The target is a DUF4913 domain-containing protein from Streptomyces.

Target sequence: MLYLGGHDYEDALFQLVEWTHNVLLPVYGREVTSTALWCSRWWEHPEAVAQLHGLWLAWAELSNPAQDMTGPAAWHRDFLGPVMATLRDPMGPFAGCKPGNHRPKDVPQMESPFVAADG

Starting binder: SNERIIRTMASFIRRFEDLVRQLMEAMDRGDDEDEIEYLMYEIETYADLLALGARILARRRAEN

This is the structural model for those sequences.
């Protein structure tokens, strides 16, 4: 979703939210532990949004065996496994998040030539 | 579209209500702590999703 902005980003985000909570997490969601993280506000982590969006697009391409009989297996191996391993990693996008306590990612502050109030 | 966001929020309301009912039943049965914590976490997640939808719609109205 890094290629989207404005209303297009928001529309895609809410469709991604619907897919994530209605399709992905009911089947593949796991208990949150110190070694397998998940942020309840994952949509506030741009890296997680980008990863889940790619996973969703791959799902749309590969999940229907009528189109590709090997697609579902390829999705699990090539996309689901790596993406979920990345998101669950204690050093990954959700590092520092706890259930009910979302923590935004710290990034190096860059000096701006403009006053911050001008945005 | 705004209509799609509202439709999705409506579906999340139904799931939120169902989760609250499940929590009440689980507490009445004395289900184990892990089940009750899972239900509480799910309820909070759907509340946050509804808040997200409402914030998006409110901001779009302010842009017009």
């Amino acid at each position: 979703m890094l290629y989207l902005g404005g209303h297009d980003y928001e529309d895609a985000l809410f469709q991604l939210v619907e897919w994530t909570h209605n399709v992905l997490l009911p089947v593949y969601g796991r208990e949150v532990t110190s070694t397998a993280l998940w942020c309840s506000r994952w949509w506030e982590h741009p890296e997680a949004v980008a990863q889940l969006h790619g996973l969703w697009l791959a799902w749309a391409e590969l999940s229907n065996p009528a189109q590709d009989m090997t697609g579902p297996a390829a999705w699990h191996r090539d996309f689901l496994g790596p993406v979920m391993a990345t998101l669950r990693d204690p050093m990954g996008p959700f590092a520092g998040c706890k259930p009910g306590n979302h923590r935004p990612k710290d990034v190096p502050q860059m000096e701006s030539p403009f006053v911050a109030a001008d945005g | 579209s705004n209509e799609r966001i509202i439709r999705t929020m409506a579906s999340f309301i139904r799931r939120f209500e169902d989760l609250v009912r499940q929590l009440m039943e689980a507490m009445d049965r004395g289900d184990d702590e892990d089940e009750i914590e899972y239900l509480m976490y799910e309820i909070e997640t759907y509340a946050d999703l509804l808040a997200l939808g409402a914030r998006i719609l409110a901001r779009r109205r302010a842009e017009n």

All structures and effects here are computed, not measured, and come from comparing predicted interfaces.

Problem: What do I13R, Y38H, A51E and G53L do to the starting binder?

Solution: The modelled interaction gets much stronger, and this variant becomes the parent sequence. On helix 2, L53 rests against target F14, which glycine only grazed, and E51 gains a salt bridge to target R41. H38 brushes target E31, while R13 makes no steady contact. Added hydrophobic contact and charge pairing are plausible causes, though neither is tested alone.

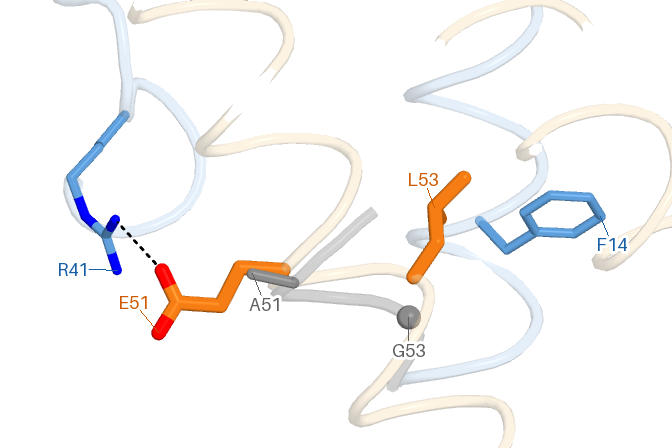
G53L and A51E beside target F14 and R41, with old side chains gray, new ones orange and target residues blue. Only one of the repeated predictions is pictured each time, with dashes for its possible hydrogen bonds; some don't hold up in repeat predictions, and the text doesn't count them.

Problem: How does the binder take Y41R, L49Q, E51D and R60N?

Solution: The predicted effect is strongly negative, with no reliable placement on the target. In the parent sequence, Y41 lies against target V32, S40 and P99, and L49 against target H21 and W43. Polar replacements may suit these patches poorly, but the salt bridges from binder E51 and R60 are also at stake.

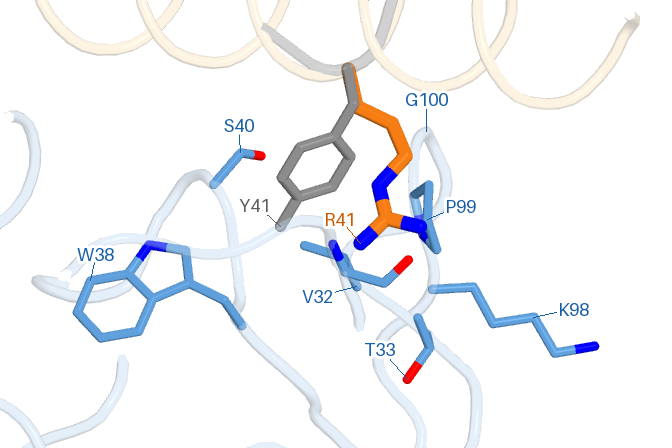
Y41R, overlaid on the parent's pose, near target V32, W38, S40 and P99.

Problem: What happens with D48E and I56A?

Solution: The pair is predicted to impair binding severely, leaving the pose uncertain. Binder D48 fits against target S40, R41 and W43, so a longer side chain may overshoot. Alanine also trims I56, which lightly touches target E10 and F14. Either could be responsible.

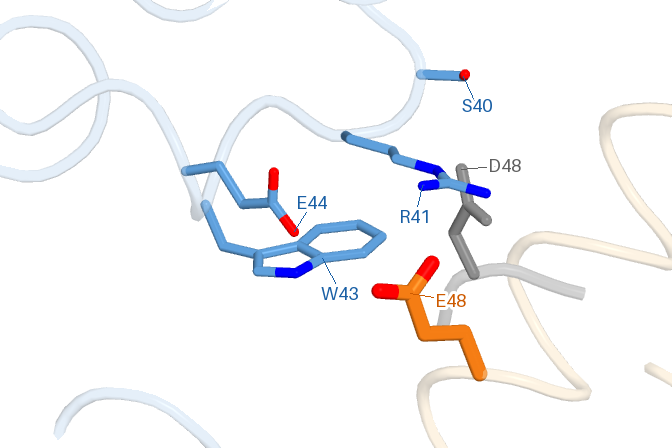
D48E beside target S40, R41 and W43.

Problem: What about I5W and R15N on helix 1?

Solution: The modelled interaction gets much weaker. W5 keeps the contact with target F14 and reaches target D11, but N15 loses the arginine's hydrogen bonds to target N22 and the H21 backbone. Asparagine is probably too short, although the bulky tryptophan may share the blame.

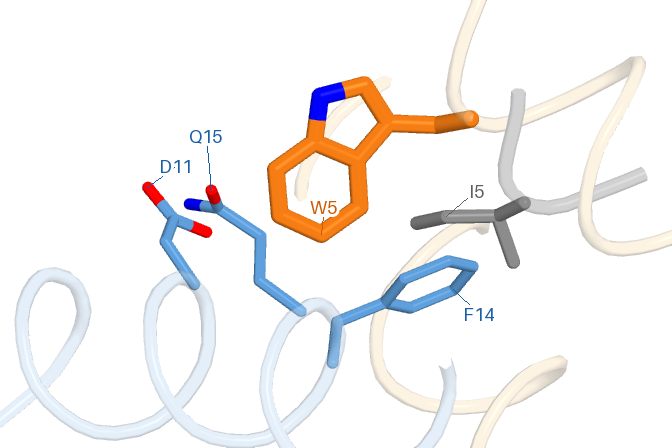
I5W beside target D11, F14 and Q15.

Problem: What does I56N do alone?

Solution: This mutation is computed to be highly unfavorable. N56 gains a hydrogen bond to the backbone of target E10, yet no longer brushes target F14. Such light contacts hardly explain so large an effect; asparagine's low helix propensity may contribute.

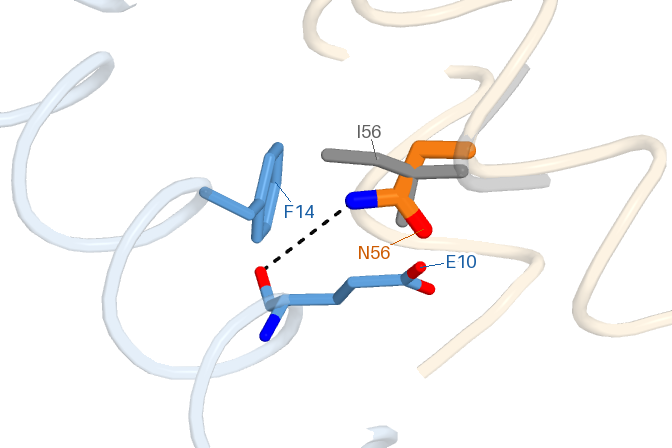
I56N beside target E10 and F14.

Problem: How do I5L, E37K, L49F and R60N fare?

Solution: They are predicted to diminish binding sharply, and no dependable pose emerges. Binder E37 had no steady contact, but I5 touched target F14, R60 paired with target D11, and L49 met target H21 and W43. A rigid ring at 49 might crowd that site, though this variant cannot isolate it.

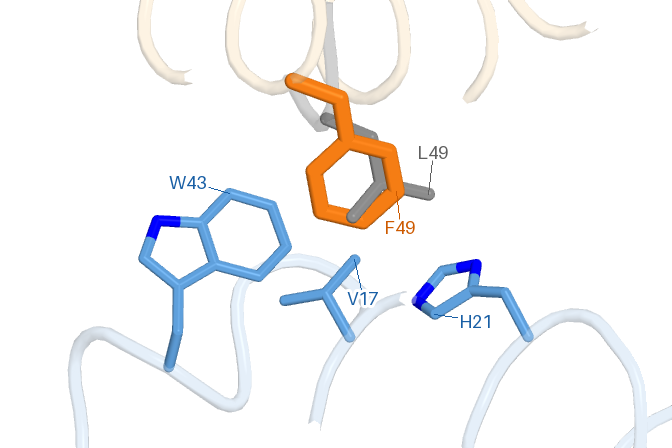
L49F beside target V17, H21 and W43.

Problem: What follows from D34R and R60A?

Solution: The predicted effect is positive, giving a new parent sequence. A60 gives up the salt bridge to target D11, which therefore looks dispensable. R34 just reaches target E31, and replacing a negative charge with a positive one near that acid may help.

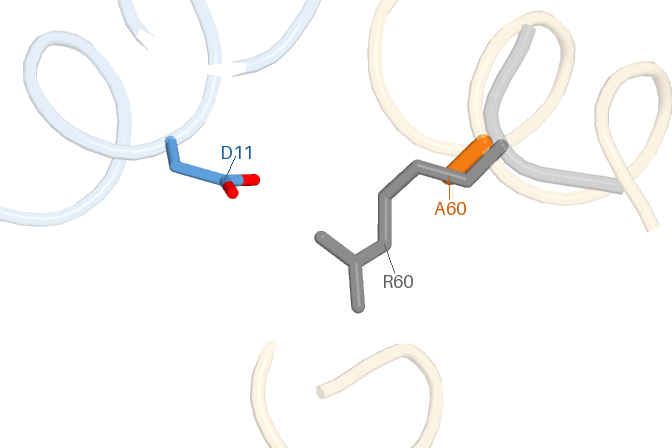
R60A beside target D11.

Problem: What do R4A, R34K, R55Q and E63G change?

Solution: Predicted binding holds about level, and the parent sequence stays. A4 still touches target F14 but loses the salt bridge to target E18. K34, Q55 and G63 have no steady contacts, so the hydrogen bond to target H7 goes too. These peripheral links seem to matter little, unless opposing effects cancel.

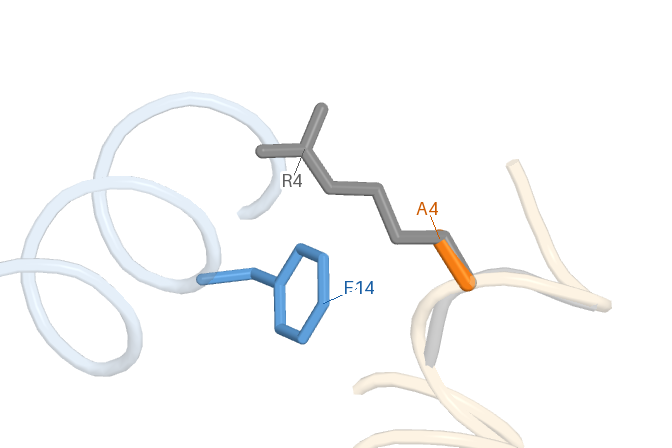
R4A beside target F14, with the old binder overlaid on the new pose.

Problem: What is the effect of L52D?

Solution: The modelled interaction gets far weaker, and the binder finds no convincing position. Its L52 nestles against target L13 and W43. Aspartate would put a charge into that greasy patch, probably shedding water without gaining a partner.

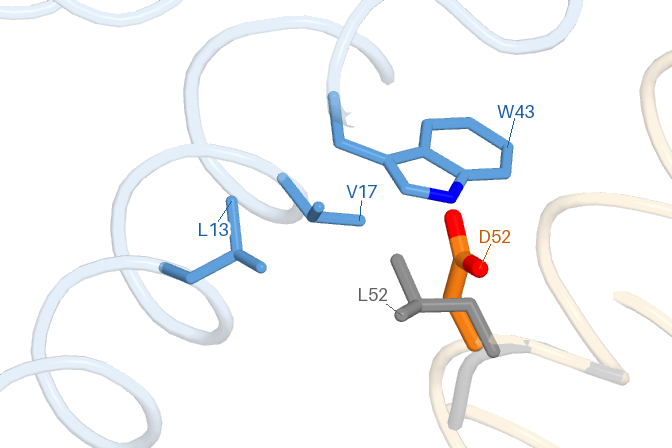
L52D, overlaid on the parent's pose, near target L13, V17 and W43.

Problem: How does Y41F compare?

Solution: It is predicted to improve binding and joins the parent sequence. Without the hydroxyl, the hydrogen bond to the backbone of target W38 disappears. The ring now lies against W38 itself, while keeping target V32 and S40. The site appears to value the aromatic ring more than the polar tip.

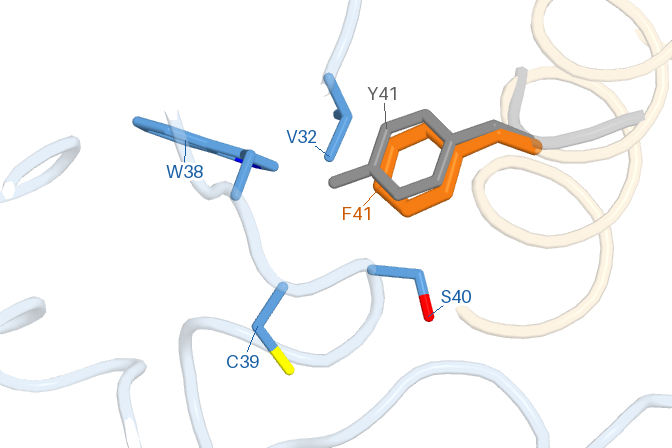
Y41F among target V32, W38, C39 and S40, with the old binder overlaid on the new pose.

Problem: What does L49V do?

Solution: The computed effect is about neutral, so leucine stays. Valine keeps contact with target W43 but falls short of target H21, suggesting that a smaller aliphatic side chain suffices.

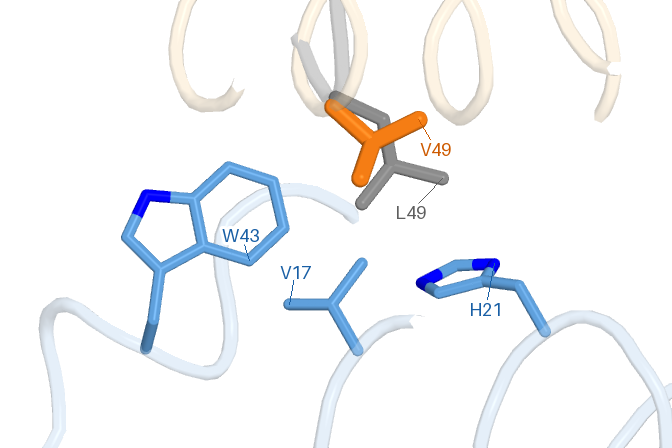
L49V beside target V17, H21 and W43.

Problem: What comes of T8S, L49M, R55H and E63H?

Solution: This combination is computed to be unfavorable. M49 adds contact with target V17, S8 retains the hydrogen bond to target E18, and H55 skims target E10. However, H63 loses target H7, and binder R15 lets go of target H21 and N22. The longer methionine may be nudging helix 1, but the cause remains unresolved.

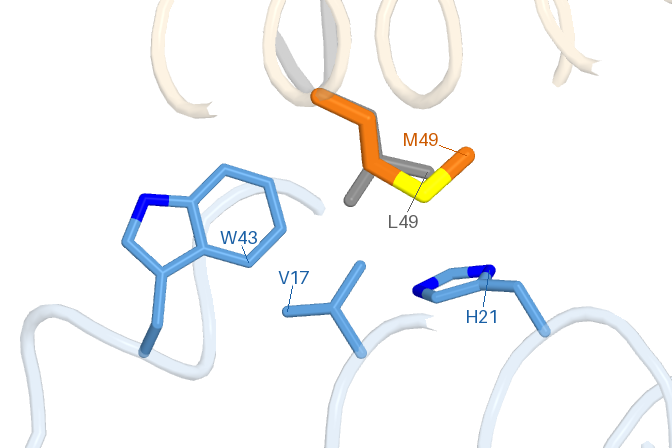
L49M beside target V17, H21 and W43.

Problem: What happens with R14E on helix 1?

Solution: The modelled interaction is essentially unchanged, and R14 stays. Neither side chain steadily touches the target, which probably explains why reversing the charge matters so little.

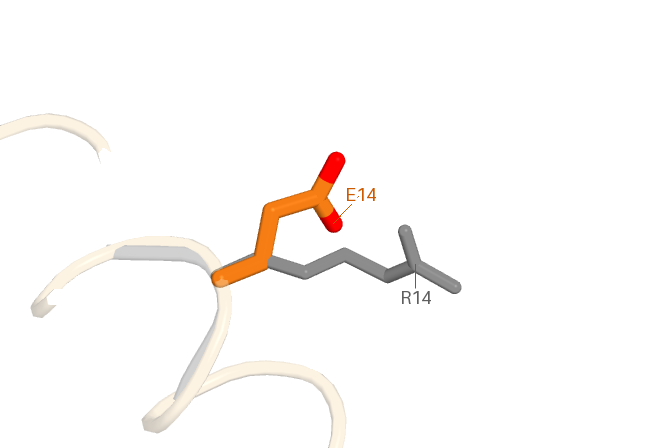
R14E, with the old binder overlaid on the new pose and no target residue close enough to draw.

Problem: And R14F?

Solution: Again, predicted binding hardly moves, and the parent sequence is kept. The ring finds no lasting partner on the target, although binder E44 picks up contact with target G100.

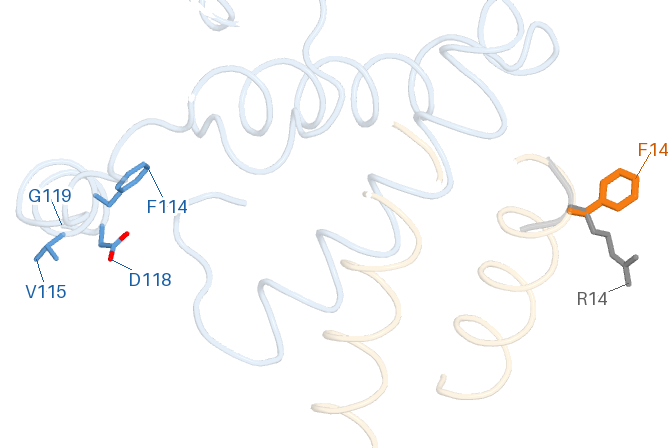
R14F with target F114, V115, D118 and G119.

Problem: What does D48N bring?

Solution: This mutation is predicted to boost binding and enters the parent sequence. N48 trades the salt bridge with target R41 for a hydrogen bond, adds one to the backbone of target S40, and still touches target W43. Binder E44 and T45 also engage target S40. An amide can donate as well as accept hydrogen bonds, which may suit this loop, while binder E51 still pairs with target R41.

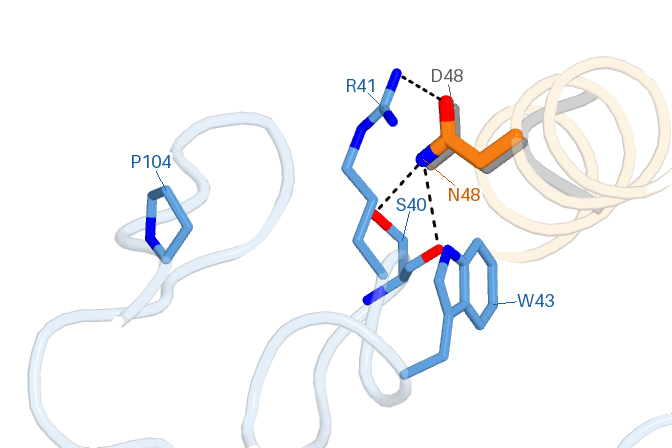
D48N beside target S40, R41 and W43.

Problem: How does L49Y fare?

Solution: The predicted effect is strongly negative. Y49 keeps leucine's contacts with target V17, H21 and W43, and even hydrogen-bonds to H21. But binder F12 loses target V17, and binder R15 loses target H21 and N22. The large ring probably displaces helix 1, consistent with valine being tolerated while the methionine and phenylalanine variants do poorly.

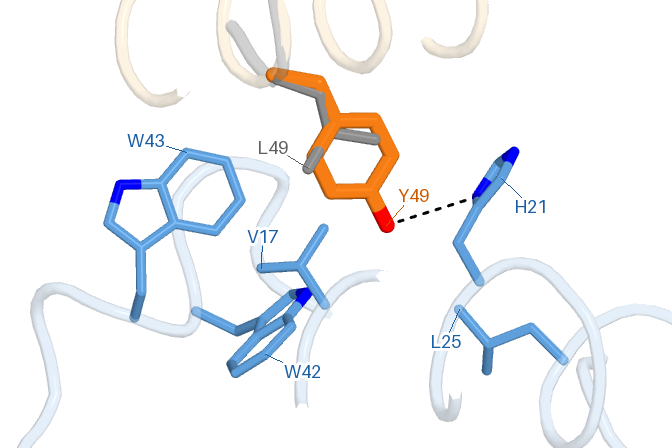
L49Y among target V17, H21, L25, W42 and W43.

Problem: What about T8S with E63A?

Solution: The modelled interaction stays about as strong, and neither mutation is kept. Serine preserves threonine's contact with target F14 and its hydrogen bond to target E18, while A63 still touches target H7.

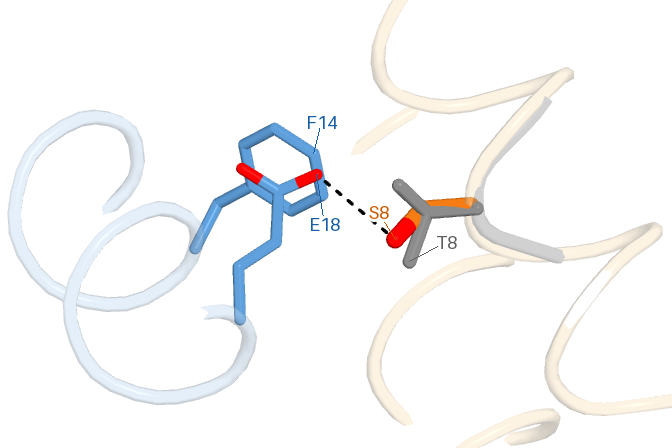
T8S beside target F14 and E18.

Problem: What results from R4Y, R15S, E44Y and E63T?

Solution: Together they are predicted to impair binding greatly. S15 loses the hydrogen bonds to target H21 and N22, and Y44 touches target S40 and G100 without glutamate's hydrogen bonds. Y4 replaces the salt bridge to target E18 with a hydrogen bond, and T63 only grazes target H7. Losing binder R15 again coincides with a large drop, though never in isolation.

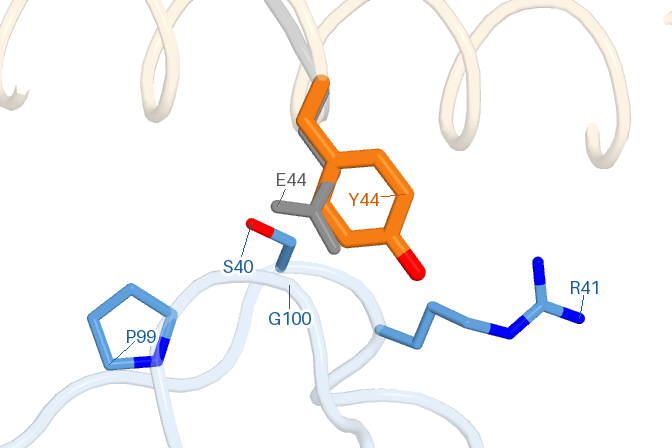
E44Y beside target S40, R41, P99 and G100.

The best design carries I13R, D34R, Y38H, Y41F, D48N, A51E, G53L and R60A. It has a confidently modelled interface and is predicted to bind far better than the starting binder.

Final binder: SNERIIRTMASFRRRFEDLVRQLMEAMDRGDDEREIEHLMFEIETYANLLELLARILARARAEN

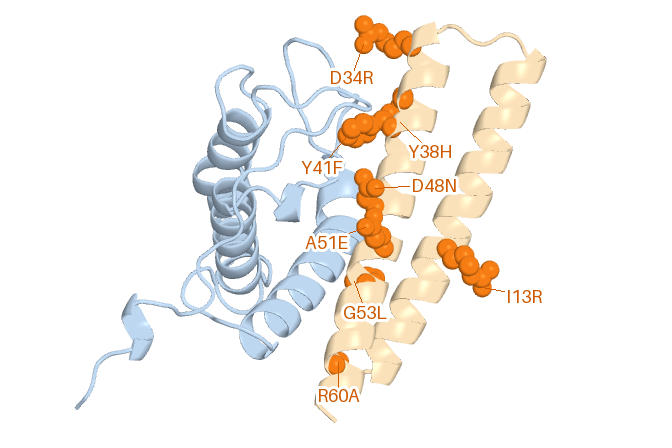
The final complex, with the target pale blue, the binder pale orange and side chains that differ from the start as orange spheres.

For this target, the predictions favor a hydrophobic center on the binder: leucine at 52 against target L13 and W43, leucine or valine at 49 against target W43, and phenylalanine at 41 by target V32 and W38. Binder I5 and L53 cover target F14, F12 meets target V17, and 56 does best as isoleucine.

Around that center, they favor asparagine at 48 for target S40 and R41. The polar links that look worth keeping are binder E51 to target R41, E44 to target S40 and G100, and R15 to target H21 and N22. Binder positions 14 and 63 appear permissive, and the salt bridge from 60 seems optional. Avoid aspartate at 52, asparagine at 56 and large rings at 49, and be wary of shortening binder R15.